Fitting an antibody to a mixed polar and nonpolar site on a NIPSNAP protein

A surface that mixes acidic side chains with exposed hydrophobic ones poses a chemical problem: a binder has to cover the nonpolar patches without cutting the carboxylates off from water, unless it offers them new partners. The site considered here, on a NIPSNAP protein from Actinomycetes, is such a surface.

Target sequence: MPRTTQLRTYTIKPEMLDAWLGLWHTEIVPLRRAHGFEIGLAWVDREHSRFVWLIAYDGEDGFAAANARYWNSPERERMPLQPEDYLVGSEVRDVEPA

Starting antibody Fv: VH: QVQLVQSGAEVKKPGSSVKVSCKASGGTSKHYQFSWVRQAPGQGLEYLGYIKEEYGKINYNEKFKGRVTITADKSTSTAYMELSSLRSEDTAVYYCAREPLIVKPGEKSSEVWGQGTMVTVSS VL: DVVMTQSPLSLPVTLGQPASISCRSSQSLLHRFGFTYLNWFQQRPGQSPRRLIYKVSNRDSGVPDRFSGSGSGTDFTLKISRVEAEDVGVYYCMQTLQGRRTFGQGTKLEIK

A model of the two together, with the target as the first chain:
């Protein structure tokens, strides 16, 4: 299957930005990697409460299947982090190397 | 002005299956959750499960022990609920509901409900 | 499963007067990250349910501000500041802890 790379741009509730950054590092990144995702660079724009990151997958089953498996895993179920509690905006775009 | 239109009433025999559809009109379905709830005659509300379309996340009420299957078709903005091995106590109105997962600053969440689908299970 | 207990089950109210409905959970609804997922619904006679309140105190779009929710932990309240004729119906609380969702048994509001 071809590699899929997504550029994800989140607008975070300002009062939740630091909490989000902590949880992203300690909860989201390790579990995503355990499911075979590659985590690229990530950036925070504190002035606008915006978080930008790259996530990729090139396994044989494809990004969509891997993503569904991640979201339905027992580990994700026990992670009581729901993005809708932190996010007020989300944009996801497929990207390729320039 | 999103509307949820459900499939029509059904009369079923014990042991059979029913599949109820719920079509959303007038909006995108990218970041929505569809929920299924039933109400037996004269009774309160009972939750069946949900699907978060964008993530492919599904949750079922364990009471049904795998008898319920919830799916969605993003291309038609339609959610489905199938209940198998029907029993007389499954006689109820089955509702779907849809809500946005992300709410922009200054906006309020909006949950929309379908009109309900009566399923009657009798011999 | 989390059991949701409502009181009263029947609530006759004089038009224009306040009304209050209580909902108690069998375990704390406080989430590890500080969120509480307690919703309130209204079902008018012969109609589909309608969400009024999400996450304890947030009104759904189009819900009049005479409806308010409050509470924490295991004890939650829906208040109607001035009951109107259109408020007749059954009111339900629902918890969404850890994806599992359970309704209270309902409170029937009637005008005296």
């Amino acid at each position: 299957m071809p590699r899929t790379t997504q550029l994800r741009t989140y607008t975070i509730k300002p009062e939740m930005l630091d909490a989000w950054l902590g949880l992203w590092h300690t909860e989201i990144v390790p579990l995503r990697r355990a499911h075979g995702f590659e985590i690229g660079l990530a950036w925070v724009d504190r002035e606008h409460s915006r978080f930008v990151w790259l996530i990729a997958y090139d396994g044989e089953d494809g990004f969509a299947a891997a993503n569904a498996r991640y979201w339905n895993s027992p580990e994700r179920e026990r992670m009581p982090l729901q993005p809708e509690d932190y996010l007020v905006g989300s944009e996801v775009r497929d990207v390729e190397p320039a | 002005q999103v509307q949820l239109v459900q499939s029509g009433a059904e009369v079923k025999k014990p042991g059979s299956s029913v599949k109820v559809s719920c079509k959303a009109s007038g909006g995108t379905s990218k970041h929505y959750q569809f929920s299924w709830v039933r109400q037996a005659p004269g009774q309160g509300l009972e939750y069946l499960g949900y699907i978060k379309e964008e993530y492919g996340k599904i949750n079922y009420n364990e009471k049904f022990k795998g008898r319920v299957t919830i799916t969605a078709d993003k291309s038609t903005s339609t959610a489905y609920m199938e209940l198998s091995s029907l029993r007389s106590e499954d006689t109820a109105v089955y509702y779907c509901a849809r809500e946005p997962l992300i709410v922009k600053p200054g906006e309020k969440s909006s949950e929309v409900w379908g009109q309900g689908t009566m399923v009657t299970v009798s011999s | 499963d989390v059991v949701m207990t409502q009181s009263p089950l029947s609530l006759p109210v004089t038009l224009g007067q306040p009304a209050s409905i209580s909902c108690r959970s069998s375990q704390s609804l406080l989430h590890r990250f500080g969120f509480t997922y307690l919703n309130w619904f209204q079902q008018r006679p012969g109609q589909s349910p309608r969400r009024l309140i999400y996450k304890v105190s947030n009104r759904d779009s189009g819900v009049p501000d005479r409806f308010s929710g409050s509470g924490s932990g295991t004890d939650f309240t829906l208040k109607i500041s001035r009951v109107e004729a259109e408020d007749v119906g059954v009111y339900y609380c629902m918890q969404t802890l850890q994806g599992r969702r359970t309704f209270g048994q309902g409170t029937k509001l009637e005008i005296k």

Every structure and every effect on binding described here is computed rather than measured. Antibody residues are marked HC for heavy chain or LC for light chain, and unmarked residues belong to the target. Numbering runs sequentially along each chain and follows no antibody scheme.

In the starting model, HC CDR2 lies against Trp71 and Asn72, HC CDR3 covers Glu84 and Leu87 to Gly89, and LC CDR1 meets Met16, Leu23, Pro80, Asp85 and Tyr86. Each variant is compared with the baseline, the best design so far, and its substitutions are carried forward only if it improves on that design.

The first variant, HC p.Ile102Phe in CDR3, is predicted to be tolerated, with no clear gain. The isoleucine rests on Leu87, Val88 and Gly89. The larger ring keeps these contacts and extends to Glu84 and Ser90, while HC Tyr55 picks up Pro83. Wider contact does not by itself improve the prediction, and the baseline stays.

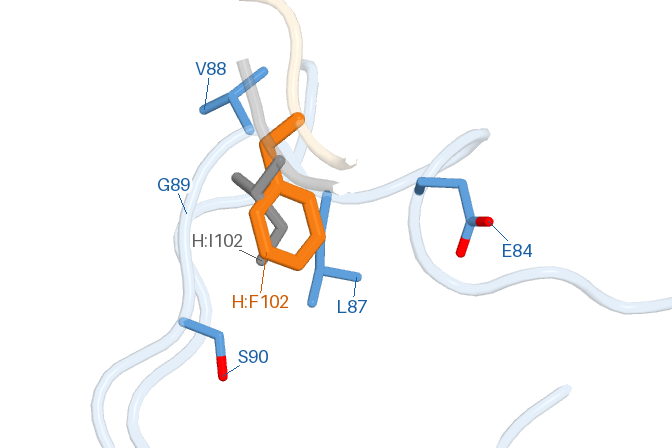
HC p.Ile102Phe, with the old side chain in gray, the new one in orange, and target residues Glu84 and Leu87 to Ser90 in blue. Each close-up shows one of several predicted models, with close polar atoms joined by dashes; the discussion ignores those that don't recur across predictions.

Pairing HC p.Leu101Ile with HC p.Val103Ala is predicted to be severely damaging. HC residue 101 lies against Glu84 before and after, and HC residue 103 only grazes the target in either form, so the contacts explain little. Altered branching near the backbone may disturb the shape of CDR3.

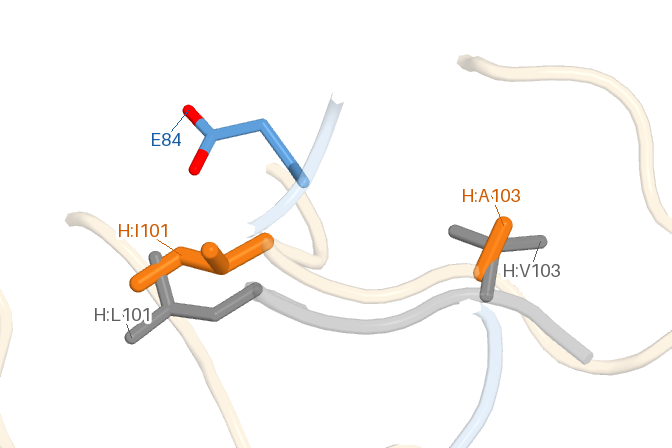
HC p.Leu101Ile and HC p.Val103Ala beside target Glu84.

With HC p.Leu101Arg and LC p.Lys55His, the antibody is predicted to bind far worse. In the baseline, the leucine touches Glu84, and the CDR2 lysine forms a salt bridge with Asp85 despite the nearby positive charge of Lys13. Arginine might seem a natural partner for Glu84, but the variant cannot be placed reliably on the target, so its contacts are unknown.

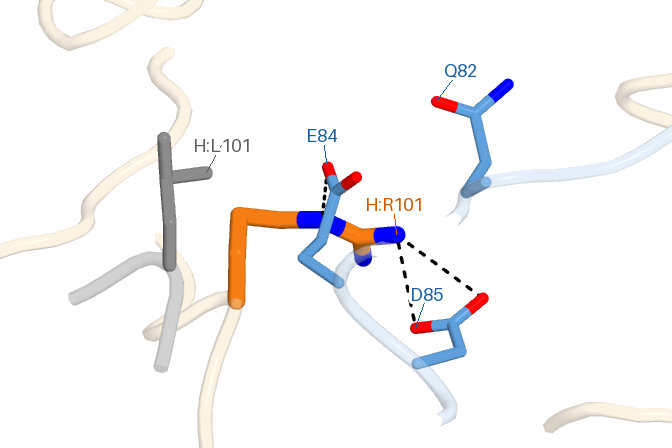
HC p.Leu101Arg with target Gln82, Glu84 and Asp85.

The variant carrying LC p.Phe35Asn and LC p.Tyr37His in CDR1 underperforms in silico. The phenylalanine covers Met16, Asp85 and Tyr86, whereas asparagine hardly reaches Asp85. Histidine preserves the tyrosine's hydrogen bond to Asp85 but loses its packing against Gln82 and Asp85. Reduced aromatic surface is a likely cost.

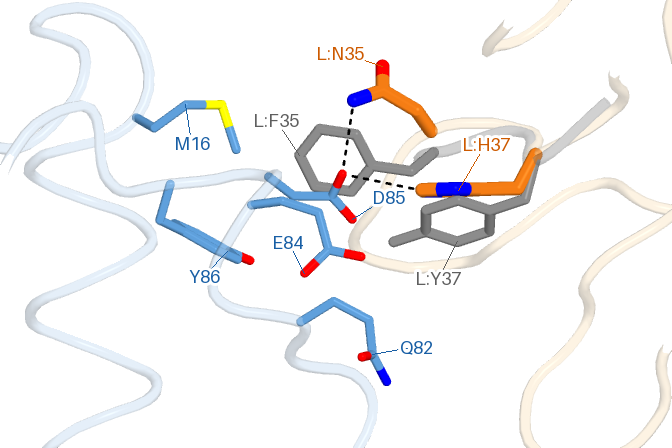
LC p.Phe35Asn and LC p.Tyr37His among target Met16, Gln82, Asp85 and Tyr86.

Together, HC p.His31Tyr, HC p.Ile102Phe and LC p.Phe33Tyr are predicted to be advantageous. In HC CDR1, tyrosine packs against Ser90 and hydrogen bonds to it, where histidine only brushes it. HC Phe102 adds Pro83, Glu84 and Ser90 to the isoleucine's contacts. LC Tyr33 stays on Leu23 and Pro80, leaves Leu81 and gains a hydrogen bond to Glu27, a good acceptor for a hydroxyl. Since HC p.Ile102Phe alone is neutral, the gain probably needs one or both tyrosines. All three substitutions enter the baseline.

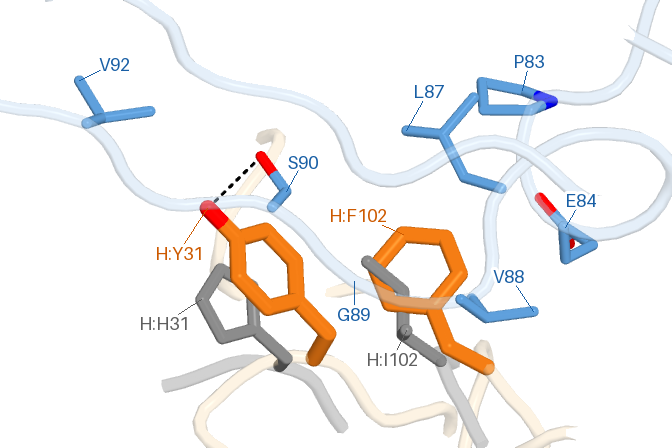
HC p.Ile102Phe and HC p.His31Tyr with target Pro83, Glu84, Leu87 to Ser90 and Val92.

On adding a hydroxyl through LC p.Phe35Tyr, the modelled interaction gets weaker. The ring still meets Met16 and Asp85 but loses Tyr86, and LC His31 loses its hydrogen bond to the Pro80 backbone. The longer side chain may fit this spot poorly and shift the loop.

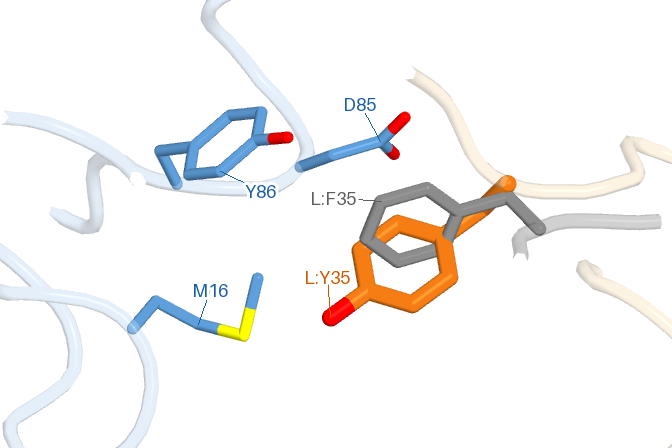
LC p.Phe35Tyr facing target Met16, Asp85 and Tyr86.

The combination of LC p.His31Asn and LC p.Asp60Ser outperforms the baseline in silico. Asparagine reproduces the histidine's packing against Pro80 and its hydrogen bond to that backbone, while LC residue 60, in CDR2, has no lasting target contact in either form. Elsewhere, HC Lys52 gains a hydrogen bond to Gln82. Removing a negative charge could help against an acidic site, but the contacts do not establish a cause. Both substitutions are kept.

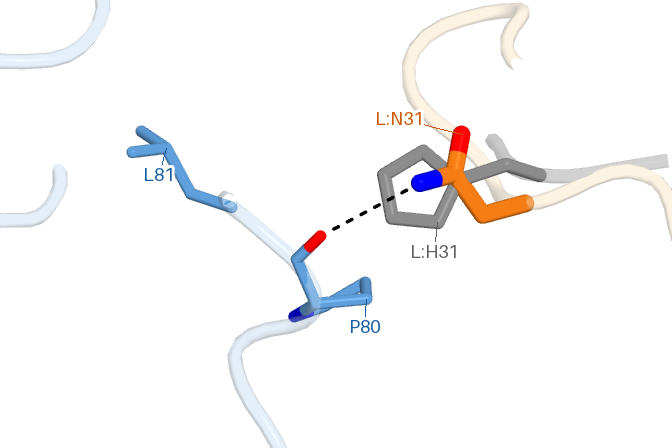
LC p.His31Asn next to target Pro80 and Leu81.

LC p.Phe35Tyr combined with LC p.Tyr37Leu is far inferior by the score. No dependable binding position emerges for this variant. The first substitution is already unfavorable alone, and leucine has no hydroxyl to supply the hydrogen bond from LC Tyr37 to Asp85, which plausibly adds to the loss.

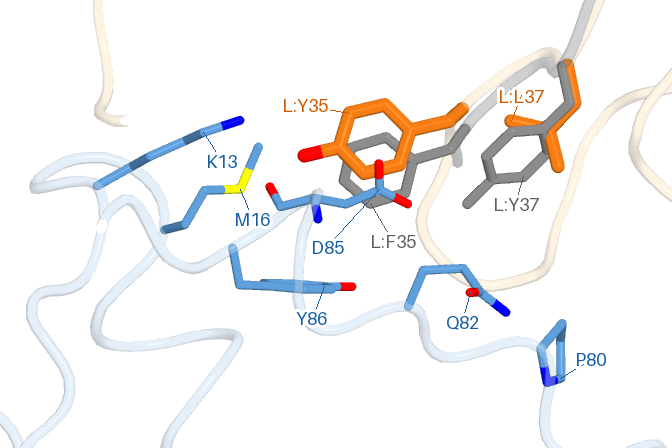
LC p.Phe35Tyr and LC p.Tyr37Leu laid onto the earlier design's pose, with target Lys13, Met16, Pro80, Gln82, Asp85 and Tyr86.

A variant with HC p.Tyr31Met, HC p.Lys52Tyr and HC p.Gly56Ala is predicted to bind much worse. Methionine still touches Ser90, and alanine retains the backbone hydrogen bond to Asn72. At HC position 52 in CDR2, a salt bridge to Glu84 and a hydrogen bond to Gln82 give way to a hydrogen bond to Glu84. HC Lys57 also loses its bond to the Trp71 backbone, and LC Asn31 lets go of Pro80. The missing charge pair is a reasonable suspect, though it is not isolated here.

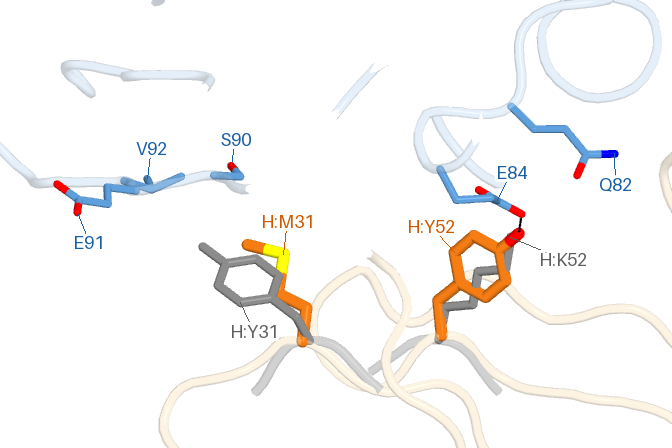
HC p.Tyr31Met and HC p.Lys52Tyr with target Gln82, Glu84 and Ser90 to Val92.

After LC p.Arg32Ile, the modelled interaction is essentially unchanged. Isoleucine keeps the arginine's contact with Pro80 but forfeits the salt bridge to Glu27. The bond from HC Lys52 to Gln82 and the packing of LC Asn31 against Pro80 also disappear. This salt bridge seems dispensable, perhaps because LC Tyr33 also partners Glu27. The baseline keeps its arginine.

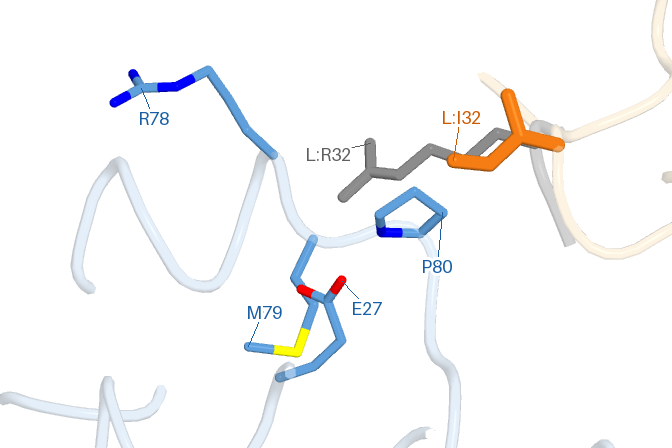
LC p.Arg32Ile near target Glu27, Arg78, Met79 and Pro80.

Introducing HC p.Lys52Asn with LC p.Phe35Thr is predicted to be highly damaging. The complex is too uncertain to read new contacts from. On chemical grounds, asparagine cannot replace the lysine's salt bridge to Glu84, and threonine offers much less surface to Met16, Asp85 and Tyr86.

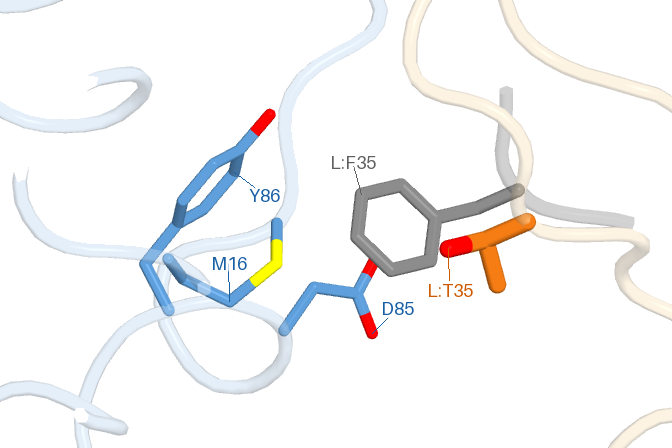
LC p.Phe35Thr with target Met16, Asp85 and Tyr86.

LC p.Phe35His performs about as well as the baseline in silico. The imidazole keeps the contacts with Met16, Asp85 and Tyr86 and adds a hydrogen bond to Tyr86. LC Tyr33 now packs against Glu27, and LC Lys55 no longer sits close to Lys13. A compact aromatic ring appears sufficient here, but with no net gain the substitution is not adopted.

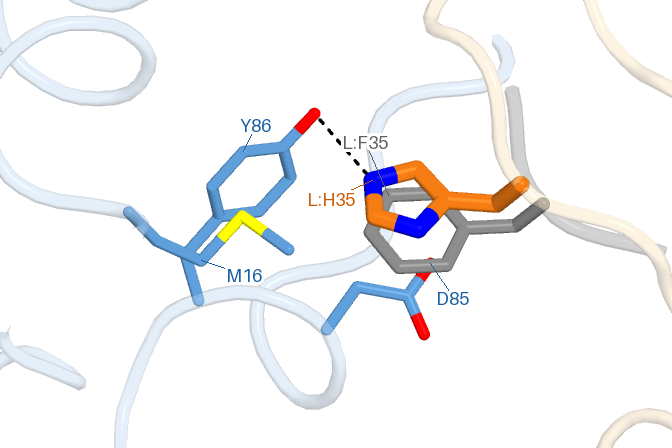
LC p.Phe35His beside target Met16, Asp85 and Tyr86.

When HC p.Leu101Asn accompanies LC p.Phe35His, the modelled interaction gets weaker. The histidine makes the same contacts as it does alone, but asparagine scarcely reaches Glu84, on which the leucine rests, and HC Lys52 loses its bond to Gln82. Because the histidine alone is tolerated, the comparison points to loss of the leucine.

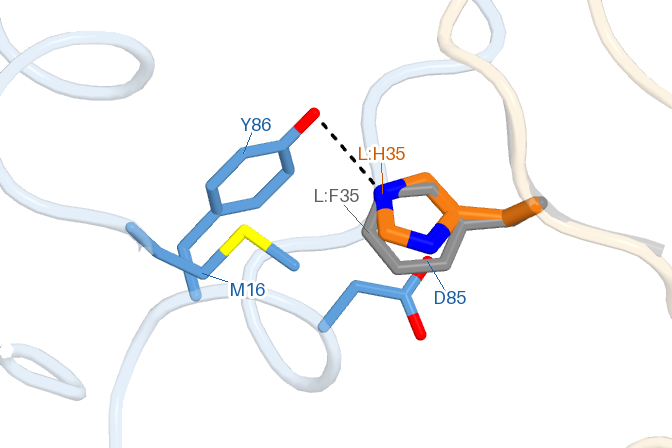
LC p.Phe35His in the paired variant, with target Met16, Asp85 and Tyr86.

HC p.Glu53Pro, in CDR2, is superior by the score. Neither residue makes a persistent contact with the target, and neighboring HC Lys52 loses its hydrogen bond to Gln82, so the contacts do not account for the gain. Proline may stiffen the loop, or removing a carboxylate may ease repulsion from the acidic surface. The substitution joins the baseline.

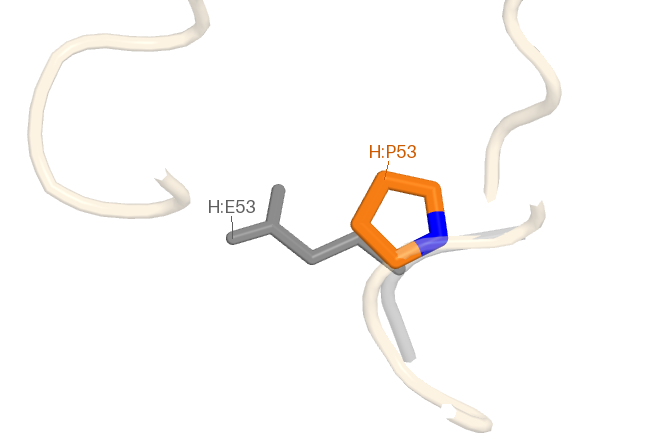
HC p.Glu53Pro, with no target residue close enough to be drawn.

With LC p.Tyr33Asp and LC p.Phe35Tyr, the antibody is predicted to bind worse. Aspartate gives up the packing against Leu23 and Pro80 and the bond to Glu27, and it puts a negative charge near Asp85. LC Tyr35 holds none of the phenylalanine's contacts. Packing is also lost between HC Phe102 and Gly89 and between LC Tyr37 and Asp85, suggesting that the disturbance spreads.

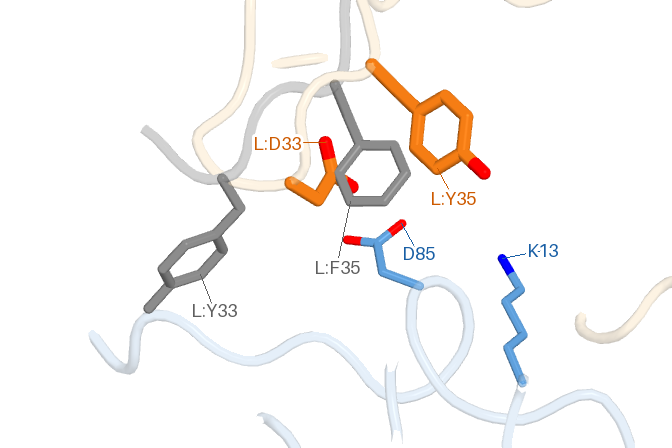
LC p.Tyr33Asp and LC p.Phe35Tyr near target Lys13 and Asp85, with the old binder laid onto the new pose.

The set of HC p.Tyr55Ile, HC p.Phe102Asn and LC p.Tyr33Met underperforms by a wide margin in silico. Isoleucine still meets Trp71, and methionine still covers Leu23 and Pro80, although the bond to Glu27 is gone. HC Asn102 retains Val88 and Gly89 but loses Pro83, Glu84 and Leu87. Any of the three lost rings could contribute.

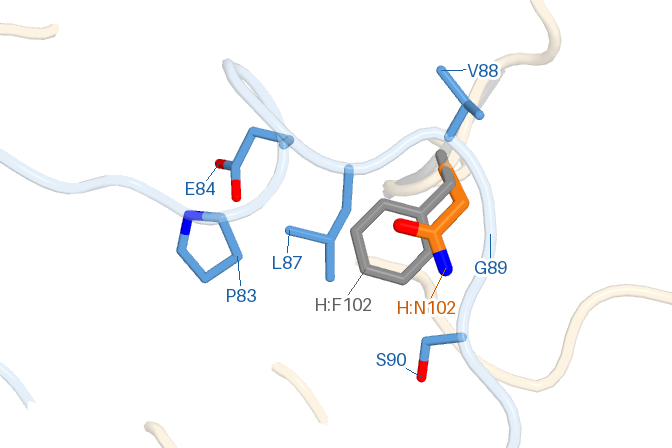
HC p.Phe102Asn with target Pro83, Glu84 and Leu87 to Ser90.

Coupling HC p.Phe102Asn with LC p.Arg32Asn makes the modelled interaction much weaker. HC Asn102 again covers only Val88 and Gly89, while LC Asn32 loses the Glu27 salt bridge and just skims Pro80. Since isoleucine manages without that bridge, lost packing at one or both positions is the likelier explanation.

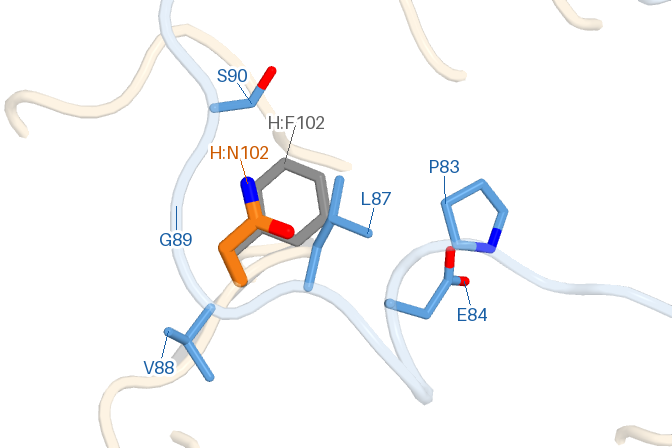
HC p.Phe102Asn in the paired variant, beside target Pro83, Glu84 and Leu87 to Ser90.

HC p.Ile58Asn together with HC p.Phe102Val is predicted to be strongly damaging. HC residue 58 keeps its hydrogen bond to Asn72, which it makes through the backbone. Valine, though hydrophobic, retreats to Val88 and Gly89 just as asparagine does. This suggests that reach matters at HC position 102, although a cost from the other substitution cannot be excluded.

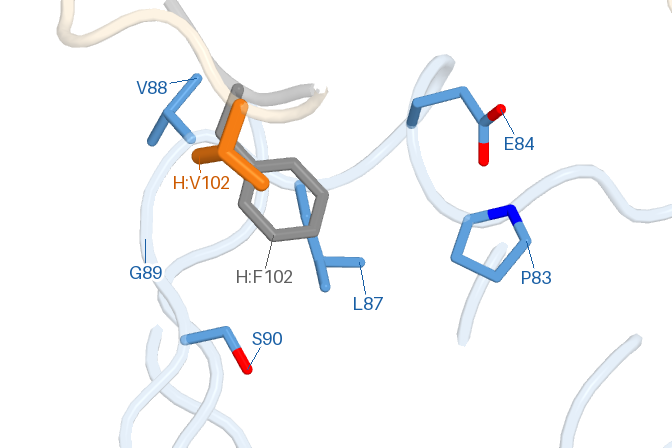
HC p.Phe102Val with target Pro83, Glu84 and Leu87 to Ser90.

The best design overall carries HC p.His31Tyr, HC p.Glu53Pro, HC p.Ile102Phe, LC p.His31Asn, LC p.Phe33Tyr and LC p.Asp60Ser. It is predicted to bind far better than the starting antibody, and its interface is modelled with confidence.

Final sequence: VH: QVQLVQSGAEVKKPGSSVKVSCKASGGTSKYYQFSWVRQAPGQGLEYLGYIKPEYGKINYNEKFKGRVTITADKSTSTAYMELSSLRSEDTAVYYCAREPLFVKPGEKSSEVWGQGTMVTVSS VL: DVVMTQSPLSLPVTLGQPASISCRSSQSLLNRYGFTYLNWFQQRPGQSPRRLIYKVSNRSSGVPDRFSGSGSGTDFTLKISRVEAEDVGVYYCMQTLQGRRTFGQGTKLEIK

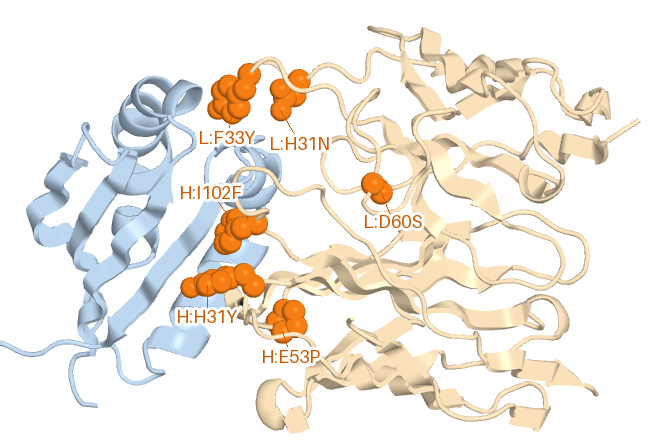
The whole final complex, with the target in pale blue, the antibody in pale orange and side chains that differ from the start as orange spheres.

On the heavy chain, the predictions favor a large hydrophobic residue at HC 102 over Leu87 to Gly89, either phenylalanine or the isoleucine that matches it in the starting design. Around Glu84, they favor leucine at HC 101 and lysine at HC 52, although the lysine is only ever replaced alongside other residues. HC Tyr55 and HC Lys57 cover Trp71, the latter also pairing with Glu77, while the CDR2 backbone holds Asn72. Just outside the contact surface, proline is preferred to glutamate at HC 53.

On the light chain, they favor phenylalanine or histidine at LC 35 against Met16 and Tyr86, with LC Tyr37 and LC Lys55 retained as partners for Asp85. LC 32 accepts arginine or isoleucine, both of which reach Pro80. Tyrosines that both pack and hydrogen bond, at LC 33 toward Glu27 and at HC 31 toward Ser90, are favored as a set with HC Phe102, and LC Asn31 and LC Ser60 are favored as a pair.

The predictions argue against tyrosine at LC 35, and against combinations that trade contacting rings for small side chains, remove the lysines facing Glu84 and Asp85, or bring a carboxylate close to Asp85.